# Fitting a minibinder to RuvC

How can a small helical protein cover nonpolar patches while also satisfying the arginines and exposed backbone groups around them? That is the chemical problem at this site on RuvC, the Holliday junction resolving enzyme of Deinococcus radiodurans.

Target sequence: MRVLGIDPGLANLGLGLVEGDVRRAKHLYHVCLTTESAWLMPRRLQYLHEELTRLLTEYRPDAVAIEDQILRRQADVAFKVGQAFGVVQLACAQAGVPIHAYGPMQVKKSLVGTGRADKEQVIYMVKASLGIRELFNNHAADALALALTHLAHAPMQERSERLAAAGRAARTGDAPLRR

Starting binder sequence: SDDEDDVTEEEVEDLLDRAVAAGPEAHRILFLYFASRLILKNVKDNLRALEASDKDTEADQKSRRKFVRFVRRMAKRRRKKLLEVIAAN

This is the structural model for those sequences.
């Protein structure tokens, strides 16, 4: 399974790509896309959408993992972060790539063992888990953390989806129209 | 590698089946356990590659062993909790 983690932000959009399963993970790529406050908003959003579309086309991930804390903080959250989140959703929908959301405390608990982990502990876990000697960009590190979290979650989610689909098929089969 | 810290594909499927049957608490703990196992496996594999380097100091080796013990302890605790919750349901 190839997972693209995305740490959404207007000025800094972190991207991290891993491949593997619950048993192992391999680092493939990471980057932080940047835009400048001097750019008009449509130009910033266009740039992020174009670059994300290019990366989705080039790497063809099976899933995107994104941070969900924006939705819980919407009343106090900066408008700009919400727009970057919208661009990510649109690009993934156009590419046919499913999106999975994870809270920041969920990521920290999964990787470090506590939802109160600091940034440095998360970065250390990401570097150690993926064999990265130098990882200086916090947004790219957060994106890789999201991707690792999804690799651990995917088996349970896939099993639950299979059970739900089997339940729908059984209910449909219990109401025959002829026979 | 094939040591006691590795999770097999068969163990993954068995725990999935048992956790799904046991309900939401088991689902959450299984997720945390899988995260711990993924980290432990990859950390150990990457540390073996680093130990082949001439630039690896004794202090670096000691720090990495402490980290591996921490991650191993976290995985063992989560597995124990998972099996307790499965058995209770």
């Amino acid at each position: 399974m190839r997972v693209l983690g995305i740490d959404p932000g207007l000025a800094n959009l972190g991207l991290g790509l891993v491949e593997g399963d619950v048993r192992r993970a391999k680092h493939l790529y990471h980057v932080c896309l940047t835009t400048e406050s001097a750019w008009l908003m449509p130009r910033r959003l266009q740039y992020l959408h174009e670059e994300l579309t290019r990366l989705l086309t080039e790497y063809r991930p099976d899933a995107v993992a994104i941070e969900d804390q924006i939705l819980r903080r919407q009343a106090d959250v900066a408008f700009k972060v919400g727009q970057a989140f919208g661009v990510v959703q649109l690009a993934c929908a156009q590419a046919g790539v499913p999106i999975h959301a994870y809270g920041p405390m969920q990521v920290k608990k999964s990787l470090v063992g506590t939802g109160r982990a600091d940034k440095e502990q998360v970065i250390y876990m990401v570097k150690a888990s993926l064999g990265i000697r130098e990882l200086f960009n916090n947004h790219a590190a957060d994106a890789l953390a999201l991707a690792l979290t999804h690799l651990a979650h995917a088996p349970m989610q896939e099993r639950s989806e299979r059970l739900a689909a089997a339940g729908r098929a059984a209910r449909t089969g219990d109401a025959p129209l002829r026979r | 590698s094939d040591d006691e810290d590795d999770v097999t594909e068969e163990e993954v499927e068995d725990l999935l089946d048992r956790a799904v049957a046991a309900g939401p608490e088991a689902h959450r703990i299984l997720f945390l356990y899988f995260a711990s196992r993924l980290i432990l496996k990859n950390v150990k594999d990457n540390l073996r590659a680093l130990e082949a380097s001439d630039k690896d100091t004794e202090a670096d080796q000691k720090s990495r062993r402490k980290f591996v013990r921490f991650v191993r302890r976290m995985a063992k605790r989560r597995r124990k909790k998972l099996l307790e919750v499965i058995a209770a349901n």

Nothing here rests on binding measurements; every structure and outcome is predicted. Each candidate is made from, and compared with, the current lead, initially the starting binder. All edited positions belong to the binder.

## Candidate 1

Problem: What does L to W at position 16, in helix 1, do?

Solution: Predicted binding is far weaker. Leucine rests against target P155 and M156, whereas the tryptophan variant cannot be placed reliably. The bulky ring may not fit there.

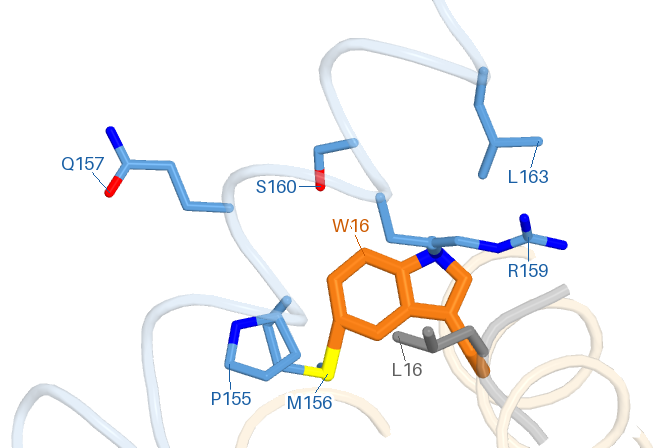
L to W at position 16 near target P155 and M156, with the old side chain gray, the new one orange and target residues blue. Throughout, dashed lines are the polar contacts of just the one model drawn; the text goes by what most predictions agree on, which may be fewer bonds.

## Candidate 2

Problem: How does I to L at position 39, in helix 2, fare?

Solution: It brings a predicted loss. Both isomers touch target L111 and M125, but binder L32 and R78 lose contact with target S110, and new contacts elsewhere do not compensate. The altered branching may shift how the helix sits.

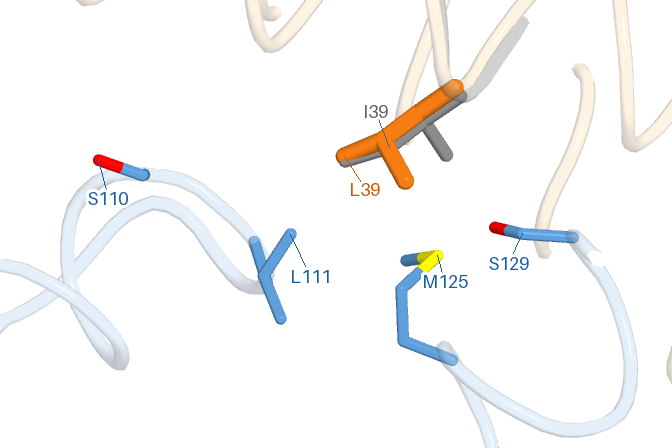
I to L at position 39, with target L111 and M125.

## Candidate 3

Problem: What follows from V to Q at position 12 and V to D at position 20?

Solution: Predicted binding is weaker. Glutamine keeps contact with target V22, while aspartate exchanges packing against target R159 and L163 for a salt bridge to R159. Helix 1 may need the nonpolar surface, though neither edit is tested alone.

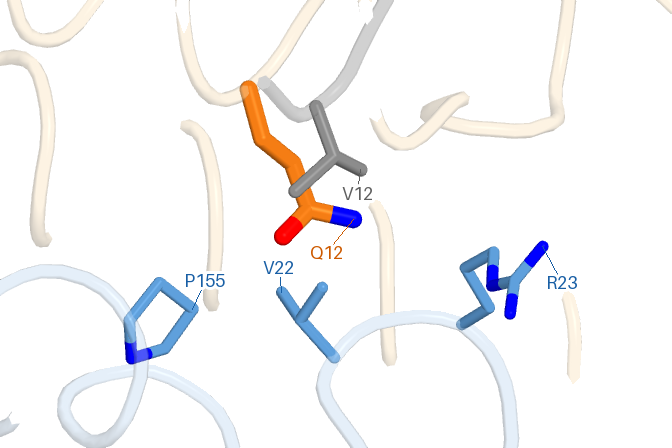
V to Q at position 12, with target V22, R23 and P155.

## Candidate 4

Problem: What about V to D at position 7 with F to T at position 34?

Solution: The predicted loss is large. In the current lead, the backbone of binder V7 hydrogen-bonds to target R23, and binder F34 lies against target V22 and A152. The variant has no dependable modelled placement. Removing the ring plausibly leaves a gap, but either edit could be responsible.

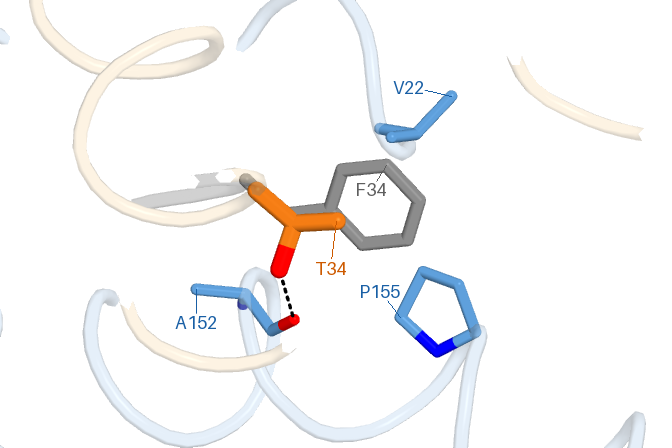
F to T at position 34, with target V22, A152 and P155.

## Candidate 5

Problem: What is the effect of F to T at position 67, in helix 3?

Solution: Predicted binding is far stronger, and this becomes the current lead. Phenylalanine touches target Y124, M125 and A128. Threonine still meets the first two and adds a hydrogen bond to Y124, suggesting that a small hydroxyl-bearing side chain suits this partly polar patch.

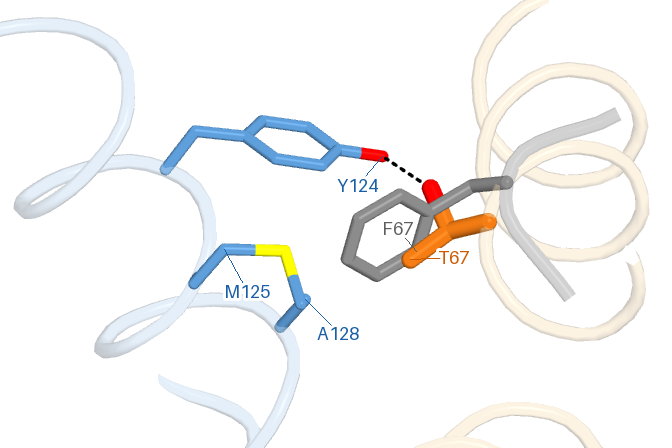
F to T at position 67, with target Y124, M125 and A128.

## Candidate 6

Problem: What happens with V to E at position 7, in the opening loop?

Solution: The result is a predicted loss. Valine nestles against target R23 and hydrogen-bonds to it through the backbone, while glutamate only grazes it. Close fit seems to matter more here than opposite charge, even though binder E9 gains a salt bridge to that arginine.

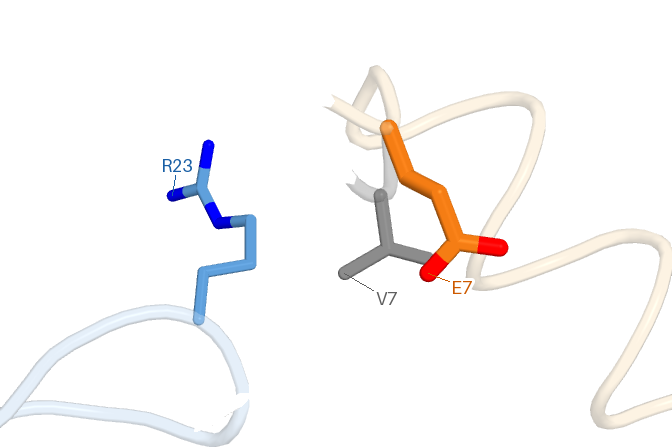
V to E at position 7, with target R23.

## Candidate 7

Problem: How does F to N at position 31, in helix 2, compare?

Solution: It gives a predicted gain and is carried forward. Phenylalanine touches target Y102, Q106, T149, A152 and H153, while asparagine retains only H153. That shrinkage does not itself explain the gain. A smaller residue may let the helices settle, since binder I39 and V71 gain contact with target M125.

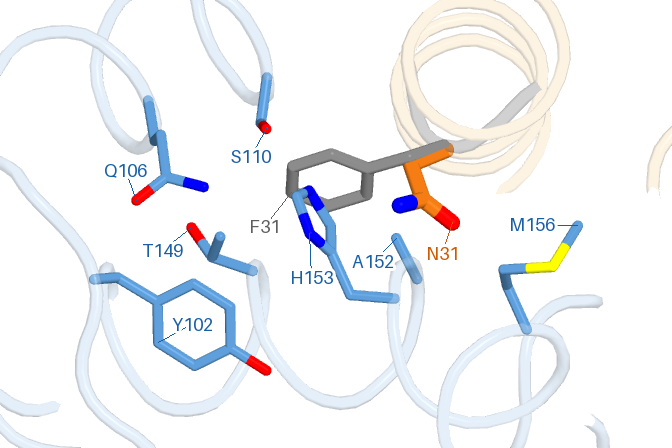
F to N at position 31, with target Y102, Q106, T149, A152 and H153.

## Candidate 8

Problem: What comes of S to N at position 36 with V to Y at position 43?

Solution: Predicted binding is about the same, so neither edit is kept. Serine skims target S110, whereas asparagine hydrogen-bonds to the backbone of target K109 and S110. Tyrosine, like valine, meets target A128. Reduced packing by binder F34 and L38 may offset the new bonds.

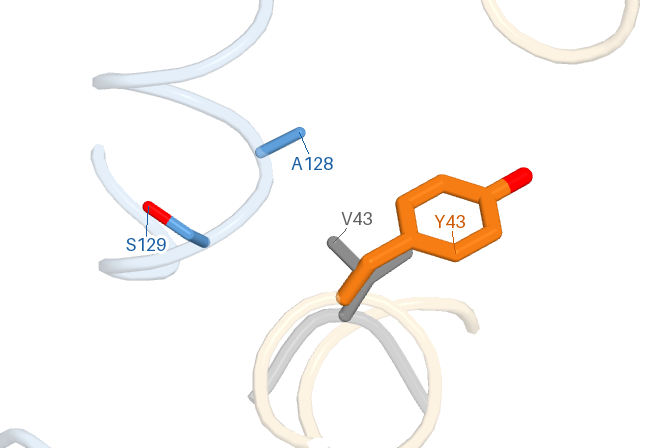
V to Y at position 43, with target A128 and S129.

## Candidate 9

Problem: What does K to A at position 41, in helix 2, do?

Solution: Predicted binding hardly moves, and the current lead stays. Lysine sits at the fringe of target R23 and R24. Alanine removes a like charge and touches R24, but binder V7 loses its hydrogen bond to target R23, perhaps cancelling any benefit.

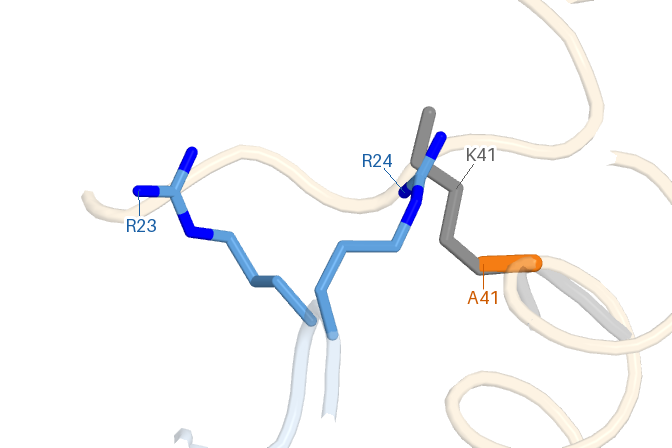
K to A at position 41, with target R23 and R24.

## Candidate 10

Problem: How do H to Q at position 27 and K to E at position 55 fare?

Solution: There is no clear predicted change, and neither is retained. Glutamine takes over histidine's contact with target M156. Loop position 55 loses its backbone hydrogen bond to target R133, while binder D56 gains a salt bridge there, possibly an even trade.

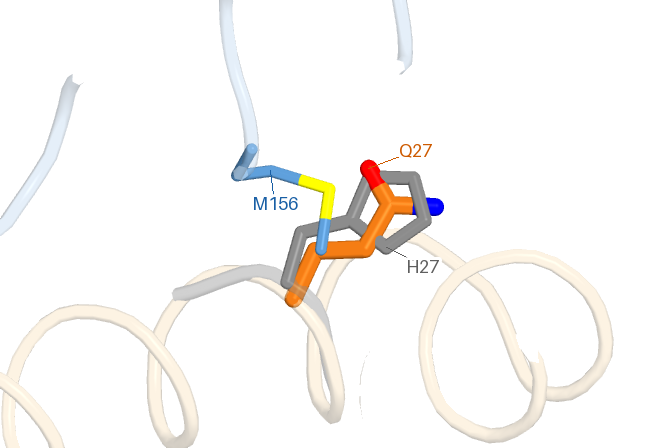
H to Q at position 27, with target M156.

## Candidate 11

Problem: What follows from S to E at position 63, in helix 3?

Solution: Predicted binding holds level, and serine stays. Its hydrogen bond to target Y124 gives way to a glancing contact from glutamate, suggesting that this bond is dispensable.

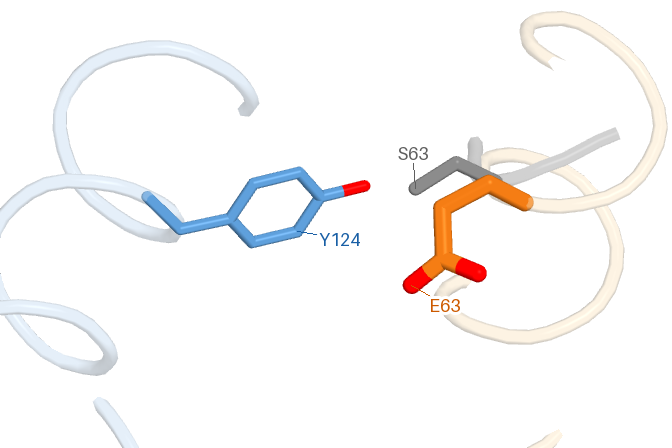
S to E at position 63, with target Y124.

## Candidate 12

Problem: What about R to A at position 37 with R to Y at position 64?

Solution: Predicted binding is stronger, and both edits enter the current lead. Neither arginine engages the target much. Alanine brushes target V22, tyrosine lies against target A128, and binder D60 gains a salt bridge to target R133. Added packing or less positive charge near an arginine-rich surface could help, but the edits' shares cannot be separated.

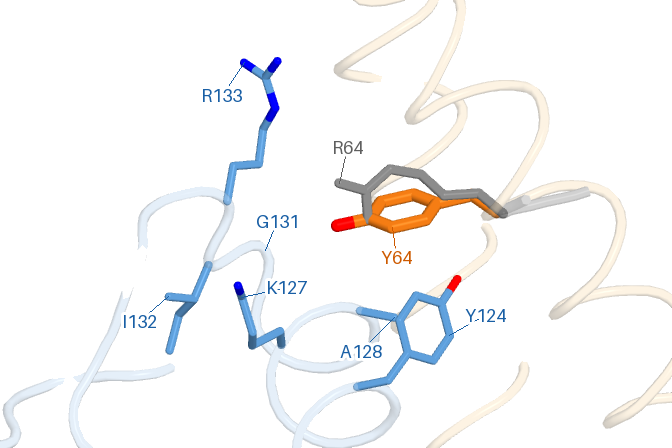
R to Y at position 64, with target Y124, A128 and R133.

## Candidate 13

Problem: What happens with D to W at position 60 and Y to M at position 64?

Solution: The pair is predicted to be neutral and is set aside. Tryptophan replaces the salt bridge with packing across target Y124, K127, A128 and R133, while methionine largely gives up tyrosine's contact with A128. These effects may balance.

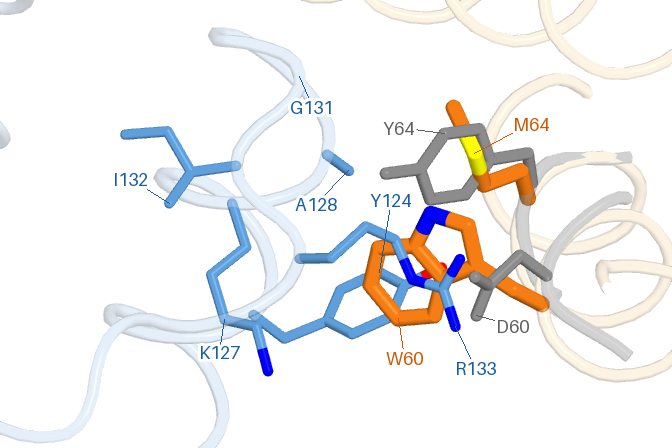
D to W at position 60 and Y to M at position 64, with target Y124, K127, A128 and R133.

## Candidate 14

Problem: What do T to D at position 8 and D to Q at position 56 do?

Solution: Predicted binding is essentially unchanged, so the current lead stands. Before and after, these loop positions make only marginal contact with target R23 and R133, respectively, which probably explains their tolerance.

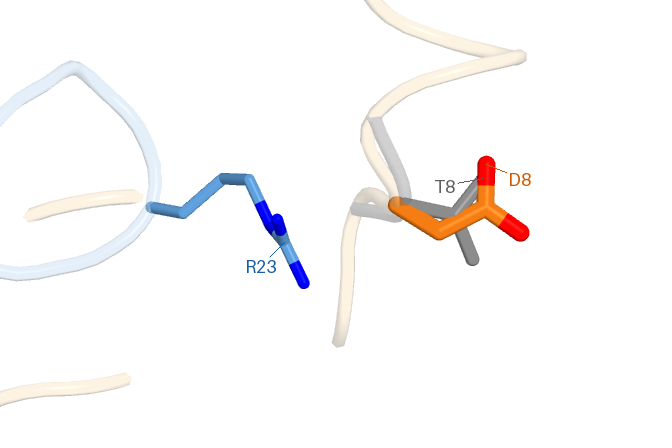
T to D at position 8, with target R23.

## Candidate 15

Problem: How does L to D at position 32, in helix 2, compare?

Solution: Neither a gain nor a loss is predicted, and leucine remains. Its packing against target K109 is replaced by a salt bridge, plus a hydrogen bond to target S110. The cost of stripping water from aspartate may absorb the benefit.

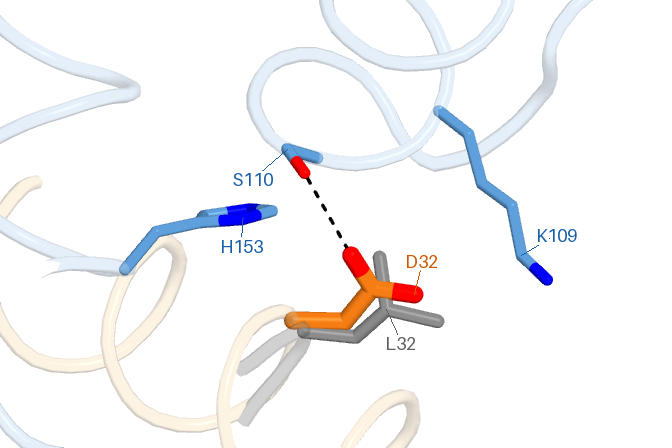
L to D at position 32, with target K109 and S110.

## Candidate 16

Problem: What is the effect of D to E at position 45, in helix 2?

Solution: Predicted binding stays similar, and the edit is not adopted. Aspartate forms a salt bridge with target R24, whereas the longer glutamate simply leans against it. That bridge may contribute little, or new ones from helix 1 to target R179 may compensate.

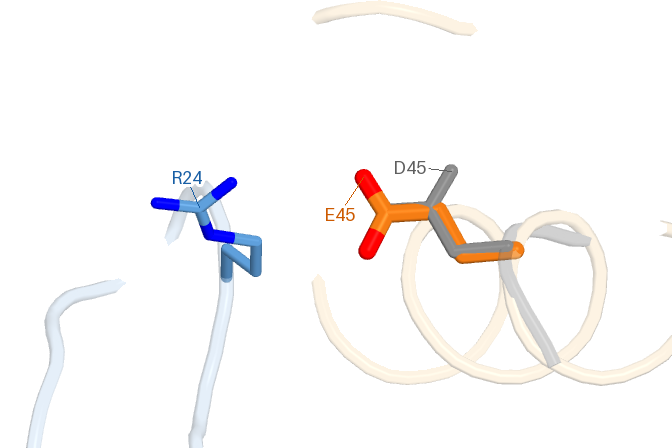
D to E at position 45, with target R24.

## Candidate 17

Problem: What comes of N to Q at position 46, in helix 2?

Solution: The prediction is a near tie, leaving the current lead in place. Asparagine hydrogen-bonds to the backbone of target A128 and S129, while glutamine instead touches target G131. A new hydrogen bond from binder Y64 to the backbone of target A128 may help make up the difference.

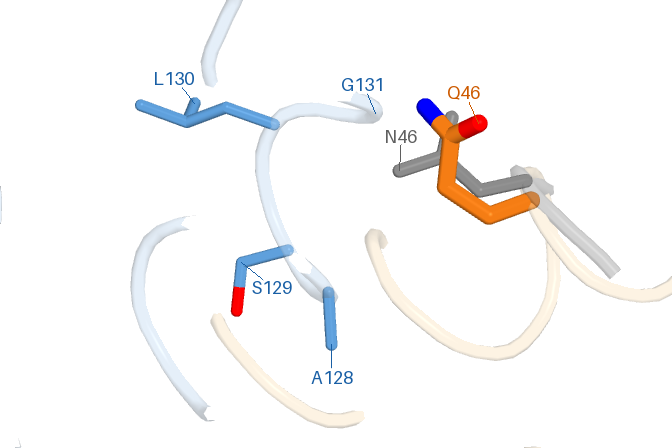
N to Q at position 46, with target A128, S129 and G131.

## What does this target want from a binder?

The best design overall is candidate 12, with far stronger predicted binding than the start and a confidently modelled interface. It carries F to N at position 31, R to A at position 37, R to Y at position 64 and F to T at position 67.

Final sequence: SDDEDDVTEEEVEDLLDRAVAAGPEAHRILNLYFASALILKNVKDNLRALEASDKDTEADQKSYRKTVRFVRRMAKRRRKKLLEVIAAN

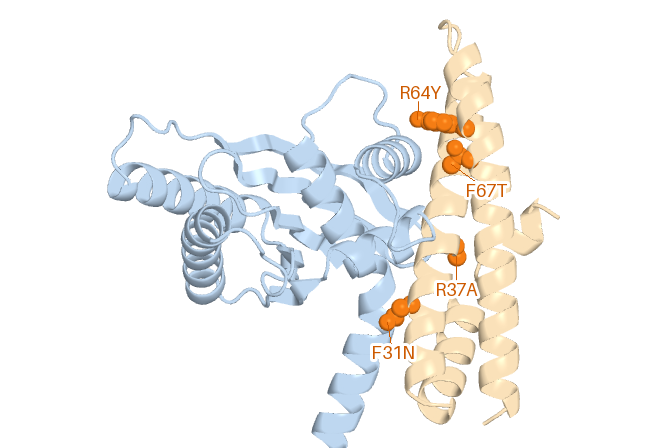
The final complex, with the target pale blue, the binder pale orange and side chains that differ from the start as orange spheres.

The predictions favor a fitted nonpolar core, with binder L16 against target P155 and M156, and binder I39 against target L111 and M125. Binder V12, V20 and F34 also appear worth keeping, though the evidence comes from paired edits. Smaller polar residues are favored over phenylalanine at binder positions 31 and 67, especially threonine beside target Y124, and alanine with tyrosine is favored over the arginines at 37 and 64.

Around this core, acidic binder residues pair with target arginines, but extra salt bridges bring no reliable predicted gain. The predictions argue against tryptophan at binder position 16, leucine at 39, and trading the close fit of valine at 7 for a negative charge.